# Mutating a nanobody against 3-hydroxybutyrate dehydrogenase

The target is bacterial 3-hydroxybutyrate dehydrogenase: MDVVNSRVAVITGAARGIGWELAKKFAEHGAKVALIDLHQTAVNEAVELLRCEGTEALGVACDVTSEAQLKAAIDQTVQQFERIDIFINNAGLQYVSMIEEFPTEKFEQLIRVMLIAPFMAIKHVFPIMKKQKYGRIINMASINGLVGFAGKAAYNSAKHGVIGLTKVAALEAAPYGITVNALCPGYVDTPLFVIN

The starting nanobody, numbered sequentially rather than by an antibody scheme: QVQLVESGGGMVQPGGSLRLSCAASGFTFSDSFMHWVRRAPGKGPEWVSTITDDGGKTYYADSVKGRFTISRDNAKNTLYLQMNSLKPEDTALYYCAKTPNYQDYFSGGDDYWGQGTQVTVSS

Folding the sequences together gives this model.
Amino acid sequence: MDVVNSRVAVITGAARGIGWELAKKFAEHGAKVALIDLHQTAVNEAVELLRCEGTEALGVACDVTSEAQLKAAIDQTVQQFERIDIFINNAGLQYVSMIEEFPTEKFEQLIRVMLIAPFMAIKHVFPIMKKQKYGRIINMASINGLVGFAGKAAYNSAKHGVIGLTKVAALEAAPYGITVNALCPGYVDTPLFVIN
Amino acid sequence: QVQLVESGGGMVQPGGSLRLSCAASGFTFSDSFMHWVRRAPGKGPEWVSTITDDGGKTYYADSVKGRFTISRDNAKNTLYLQMNSLKPEDTALYYCAKTPNYQDYFSGGDDYWGQGTQVTVSS
């Protein structure tokens, strides 16, 4: 049976943690994988592990809070694999402090990593997916996107915000065969995630 | 690898008491904020309580304030929830959760969770 084009999956924050587990899972199912993370060494090591298993993989060092770097990583993926079928906004960062002691620049940083960066990724991937008439965008949420926790003002705000972004993007994407969803990792076998 | 193991759940009559425990391993327990979260049948998650890394401050949802007490023993790497004056509405799966205190790289930041312990309050 002839091999049809495999799906191309892009994952941010993919060199470790949940992002790495997702990258391995997509690779096991025959996807081509673009791994995006901050540090080139970590990305290179992750890519080599996938390539040793026979996966077509691309690794891009990228600060997702830089729109220019994120756009360049998206463009490089299209140059290498000719399409993007799945985009997972997984990059994340934590800082814990009570509000009156919370450094403003840390609050801003978490918002940029977990809310603004997903917005910029969607902004630049939508034209690609709309031309394809196919796309799957997953924004990694958290229980922190549904309820508040003491000490987590920035993380909670970003994760609540990304659920709102997901809803708007899903409405705009639907006519083009594109879906946009939020996923709560700790509840995959329990229905505790926001879906449009 | 982070492990959180809850215990102490069970069946109890209204007005009764239970003490939940969460045994923690695979991380520096004393550096983490710890939480209890519960999920009633057919409902979404509800934050119950938070305790700071040194145990100096505690926080409670209005629905449990005055009845539940969160505490920790950093020498034993154990989190506790003392639940008094239990009501049928307290019936839920109770989860222990940890939040890292600080991270400065982009592939982390979410909470780690236990498997939960069931609390059932009924006649």

Every structure here is predicted, and every outcome comes from comparing computed interfaces, not from measurement.

## Candidate 1: Q103->T/D110->I

This mutant should bind less avidly than the parent sequence, here the starting design. In the parent's CDR3, Q103 only grazes target L93, while D110 hydrogen-bonds to target S142 and rests against Y155. The mutant has no reliable pose. Losing the polar aspartate is the likelier cause, but the two mutations aren't separated, and neither is kept.

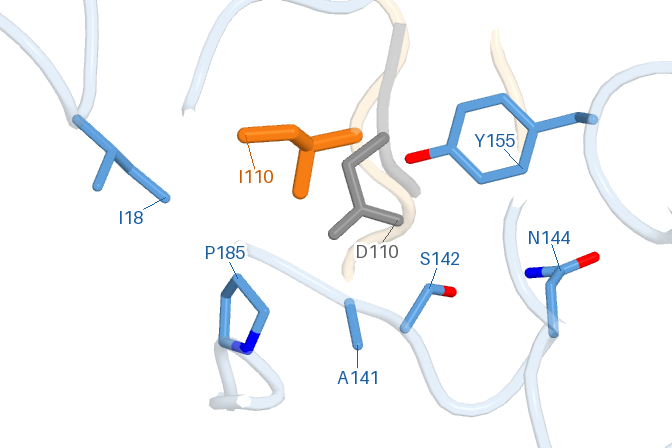
D110->I near target S142, N144 and Y155, with the old side chain gray, the new one orange and target residues blue. These views use one predicted model apiece and draw its polar contacts as dashes; some don't hold up in repeat predictions, and the text doesn't count them.

## Candidate 2: Q103->D/D111->Y

All told, this variant is predicted to bind far more weakly than the parent sequence. Binder D111, in CDR3, forms a salt bridge with target K152 and a hydrogen bond to N144. Neutral, bulky tyrosine cannot replace that charge pairing, though Q103->D could also contribute. No dependable complex emerges, and both mutations are dropped.

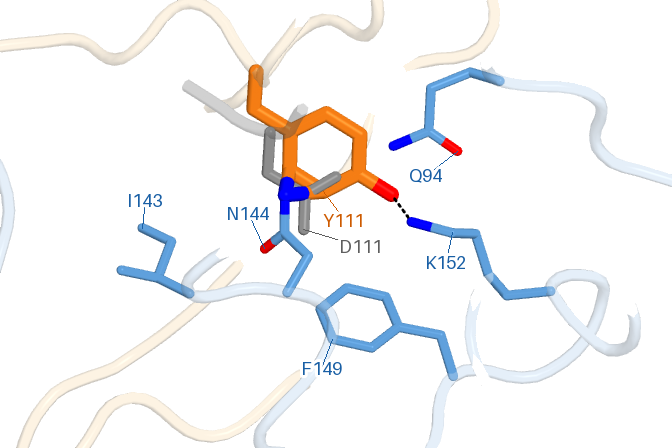
D111->Y beside target N144, F149 and K152.

## Candidate 3: G108->S

Checked in silico, G108->S looks like a wash. The CDR3 glycine makes backbone hydrogen bonds with target G92 and L93, whereas serine's backbone bonds to target Y155. Binder F106 also loses its contact with target L93. The loop seems to trade one arrangement for a comparable one, and the parent sequence stays.

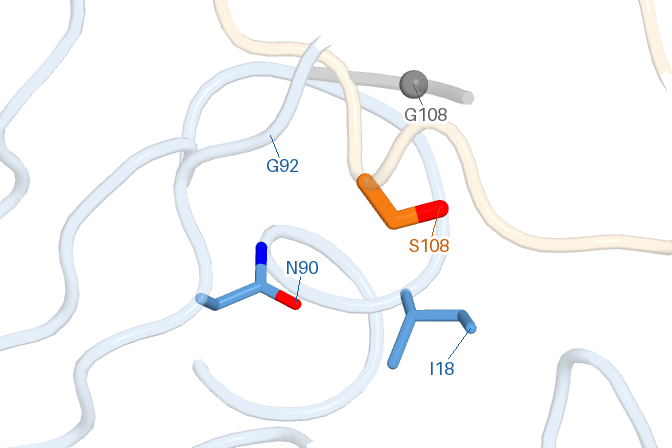
G108->S with target I18, N90 and G92.

## Candidate 4: T99->W

Honestly, this mutant looks like a big step backward in the prediction. Binder T99, at the start of CDR3, nestles against target Q94, V96 and K152. Tryptophan is probably too large for that space, although there is no trustworthy pose to confirm it. Threonine stays.

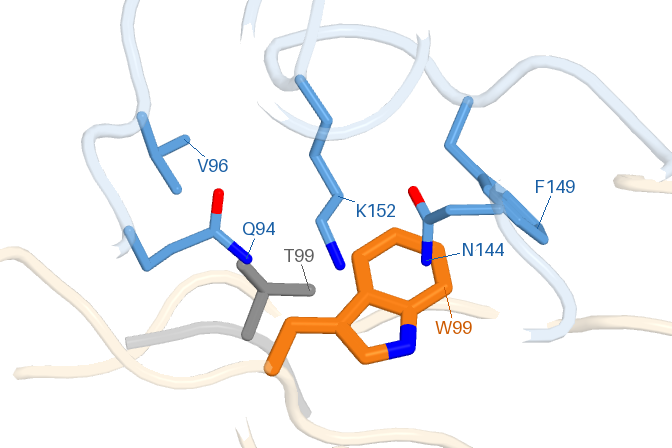
T99->W among target Q94, V96 and K152.

## Candidate 5: F33->W

So here's the deal with F33->W: it is predicted to bind better than the parent sequence. The CDR1 phenylalanine lies against target V96, M98 and G151. Tryptophan keeps those contacts and reaches target S97 too, while binder T99 loses touch with V96. The broader ring plausibly covers this largely nonpolar patch more fully. W33 joins the parent sequence.

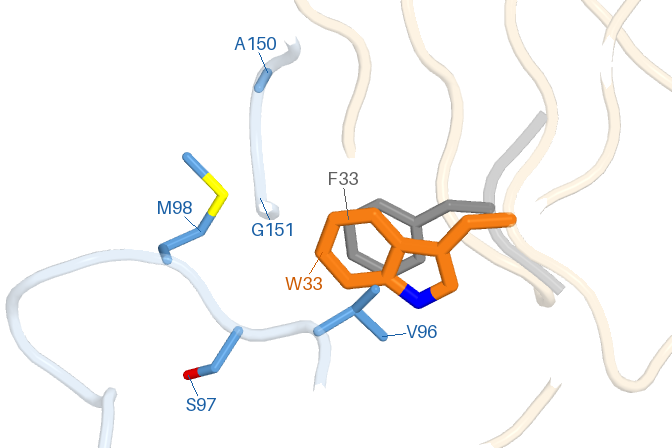
F33->W against target V96, S97, M98 and G151.

## Candidate 6: D110->V

The D110->V mutant should bind far less avidly than the new parent sequence. Valine's side chain cannot make the aspartate's hydrogen bond to target S142, and its branching may fit poorly beside target Y155. Without a credible pose that remains inference, but this time position 110 alone is responsible. Aspartate stays.

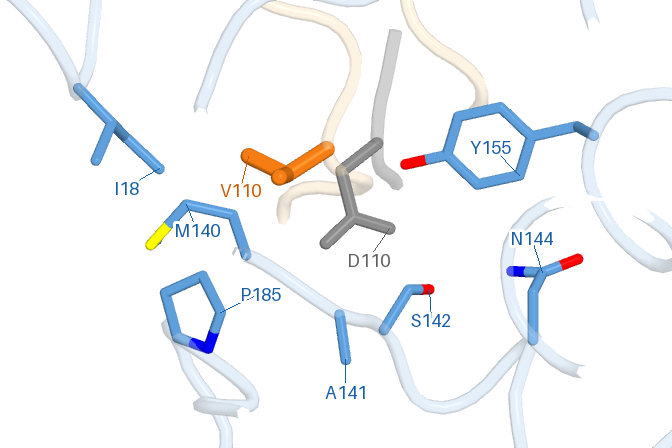
D110->V near target S142, N144 and Y155.

## Candidate 7: T99->Q

On balance, T99->Q is expected to bind much more weakly, and it is dropped. In this parent, threonine touches target Q94 and hydrogen-bonds to K152, while glutamine contacts only V96. Further along CDR3, backbone bonds to target L93 and Q94 disappear. New contacts, including a hydrogen bond from binder Y102 to target K106, evidently don't compensate. The longer side chain may displace the loop.

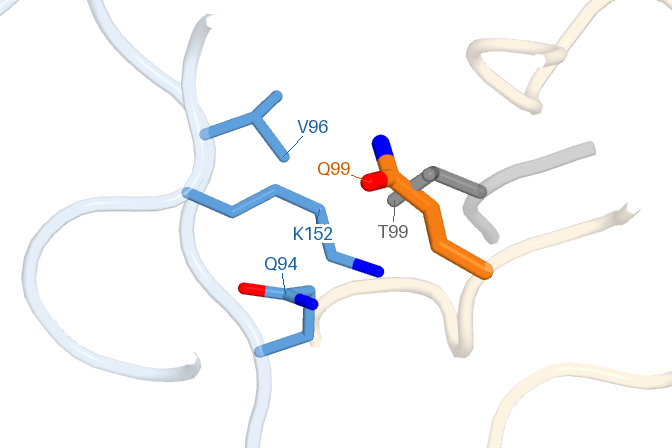
T99->Q with target Q94, V96 and K152.

## Candidate 8: Y105->F

An in silico check puts Y105->F about level with the parent sequence. The CDR3 tyrosine only brushes target G92 and L93, and phenylalanine settles against target H39. Binder G108 gains a backbone bond with target G92, while binder Y102 loses contacts with target L93, Y95 and Q109. The hydroxyl at 105 seems dispensable, but with no gain, tyrosine stays.

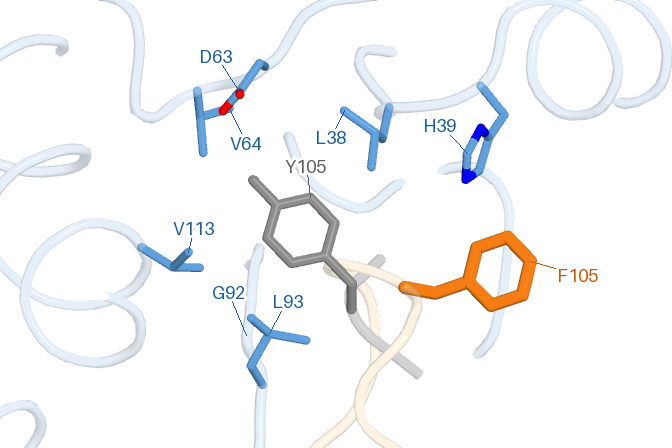
Y105->F near target H39, G92 and L93.

## Candidate 9: Y59->P

Frankly, the modelled Y59->P mutant looks like an improvement. The CDR2 tyrosine touches target M98 and A150. Proline keeps only A150, which binder T50 no longer contacts, so local packing doesn't explain the result. Over in CDR3, however, S107 and G108 gain backbone bonds with target G92, and T99 regains target V96. The nanobody may seat itself differently. P59 is carried forward alongside W33.

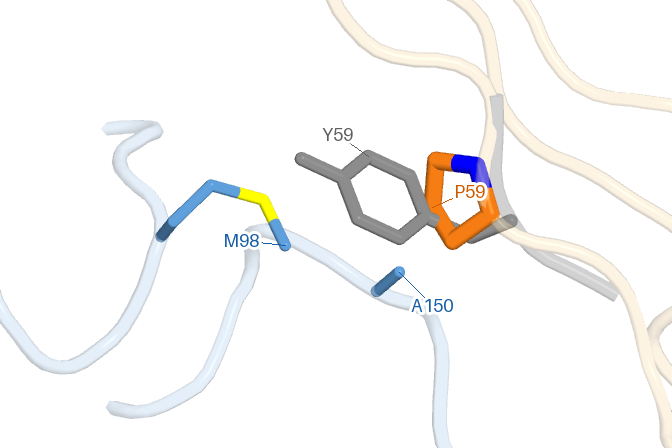
Y59->P beside target M98 and A150.

## Candidate 10: D111->Y

Here's the deal with D111->Y alone: predicted binding is far worse than for the parent sequence. The salt bridge to target K152 and hydrogen bond to N144 vanish, and tyrosine merely skims target I18, Y155 and P185. Binder S107 also lets go of target R16 and D37. This mutation is thus damaging without Q103->D, probably through the lost charge pairing, and is discarded.

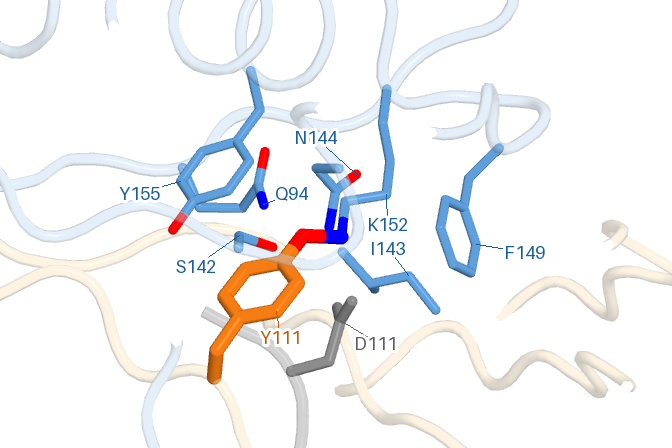
D111->Y with target N144, K152 and Y155.

## Candidate 11: W33->V/F106->M

This double mutant should bind much less avidly than the parent sequence. Valine retains only target V96 from the patch that tryptophan covers. In CDR3, F106 sits against target L38, D63, V64 and V113, with a backbone bond to G92, whereas methionine lies against target R16, D37 and H39. Either mutation could account for the drop, and neither is kept.

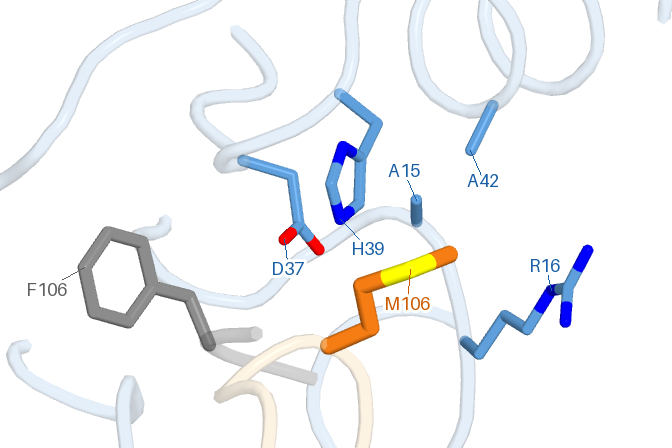
F106->M near target R16, D37 and H39, with the old binder overlaid on the new pose.

## Candidate 12: S107->F/D110->T

Taken together, these CDR3 mutations are computed to weaken binding greatly. Phenylalanine at 107 still touches target R16 but loses serine's hydrogen bond to D37 and backbone bond with G92. Threonine at 110 gives up target S142 and Y155 for contact with P185. Both sites lose polar interactions, so the blame can't be assigned to just one. The parent sequence stands.

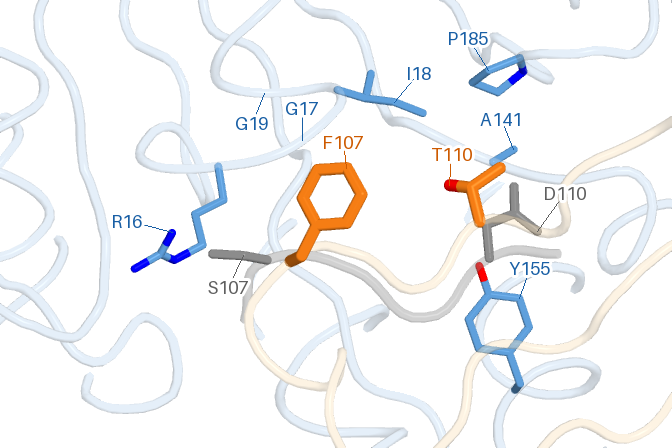
S107->F/D110->T among target R16, Y155 and P185.

## Candidate 13: W33->I

Checked computationally, W33->I looks like a major downgrade. Like valine, isoleucine reaches target V96 but not S97, M98 or G151, and binder S107 loses its backbone bond with target G92. Hydrophobicity alone apparently isn't enough: the ranking of tryptophan over both phenylalanine and isoleucine suggests a need for a broad, flat surface. W33 stays.

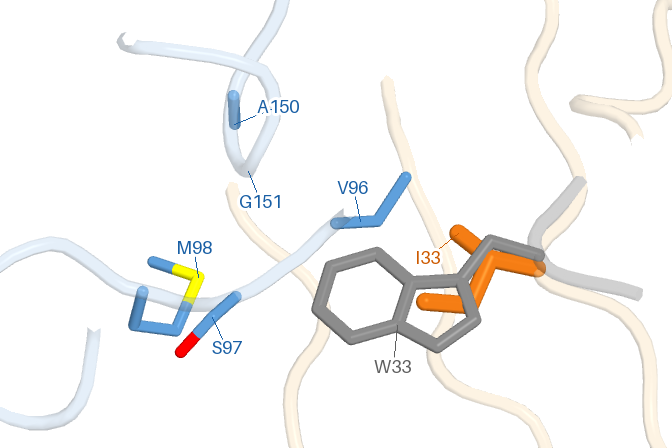
W33->I beside target V96, S97, M98 and G151.

## Candidate 14: F106->N

Honestly, F106->N looks like a wash in the model. Asparagine leaves the pocket lined by target L38, V64 and V113 and hydrogen-bonds to target R16. Binder S107 also loses its contacts with target R16, D37 and G92. The contacts don't readily explain why this costs so little, but phenylalanine is evidently not essential. The parent sequence is unchanged.

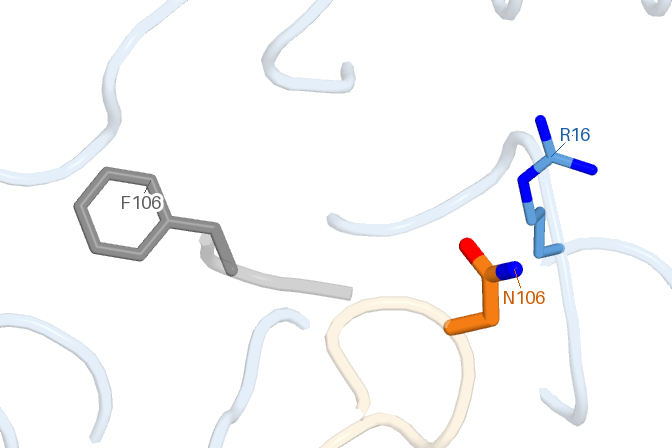
F106->N beside target R16, with the old binder superimposed on the new pose.

## Candidate 15: T99->E

The deal with T99->E is that it is predicted to bind worse. A glutamate near target K152 might suggest a salt bridge, but none forms. It touches target Q94 and V96 while losing threonine's hydrogen bond to K152, and binder S107 and G108 lose their backbone bonds with target G92. As with glutamine, length may be the problem. T99 stays.

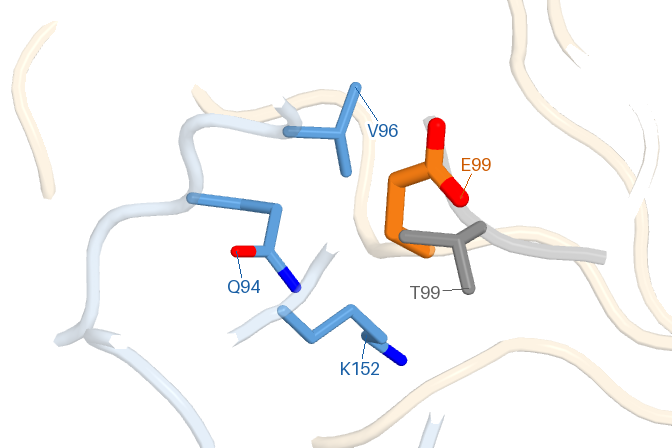
T99->E among target Q94, V96 and K152.

## Candidate 16: F106->Y/G108->S

This mutant should bind more avidly than the parent sequence. Tyrosine keeps target L38, V64 and V113, gives up D63 and the G92 backbone bond, and adds G13, D37, A91 and L93. It also hydrogen-bonds to the backbone of target V64. Binder S108 trades backbone bonds with target G92 and L93 for one to Y155, and binder D110 gains a hydrogen bond to target N144.

Because G108->S alone is neutral on an earlier parent, the tyrosine hydroxyl is a tempting explanation, but F106->Y is not tested alone. Both mutations are kept.

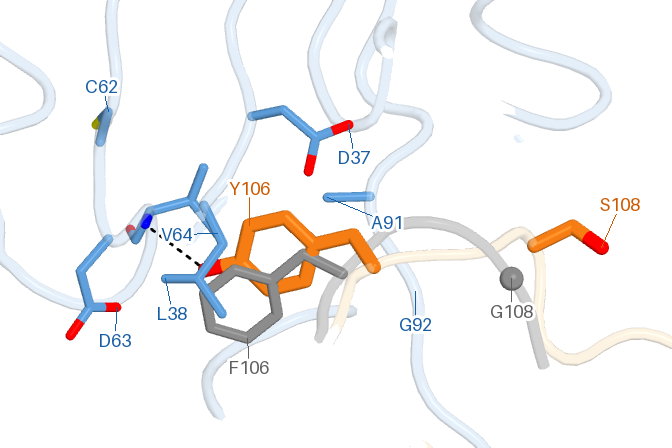
F106->Y/G108->S with target D37, L38, V64, A91 and G92.

## The resulting design

The best design overall is F33->W/Y59->P/F106->Y/G108->S. Its interface is confidently modelled, and it is predicted to bind far better than the start.

Its sequence: QVQLVESGGGMVQPGGSLRLSCAASGFTFSDSWMHWVRRAPGKGPEWVSTITDDGGKTPYADSVKGRFTISRDNAKNTLYLQMNSLKPEDTALYYCAKTPNYQDYYSSGDDYWGQGTQVTVSS

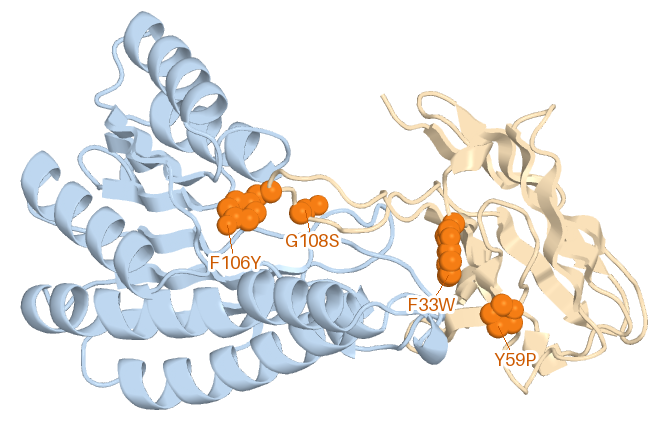
The whole final complex, with the target pale blue, the binder pale orange and side chains that differ from the start as orange spheres.

## What this target wants from a binder

The predictions favor aspartates at binder positions 110 and 111, facing target S142, N144, K152 and Y155, and a compact threonine at 99 against target Q94, V96 and K152. At binder 33 they favor a large aromatic, preferably tryptophan, spread over target V96, S97, M98 and G151. Binder H35, V37, W47 and W113 gather around target F149, though their importance is untested.

Proline at binder 59 is favored, perhaps indirectly, as is Y106 paired with S108, which puts a ring against the target's nonpolar side chains and a hydroxyl by its V64 backbone. This stretch of CDR3 is fairly forgiving, since Y105->F, F106->N and G108->S each change little.

The predictions argue against replacing either aspartate with a hydrophobic or aromatic residue, putting long or bulky side chains at 99, or shrinking 33 to a branched aliphatic.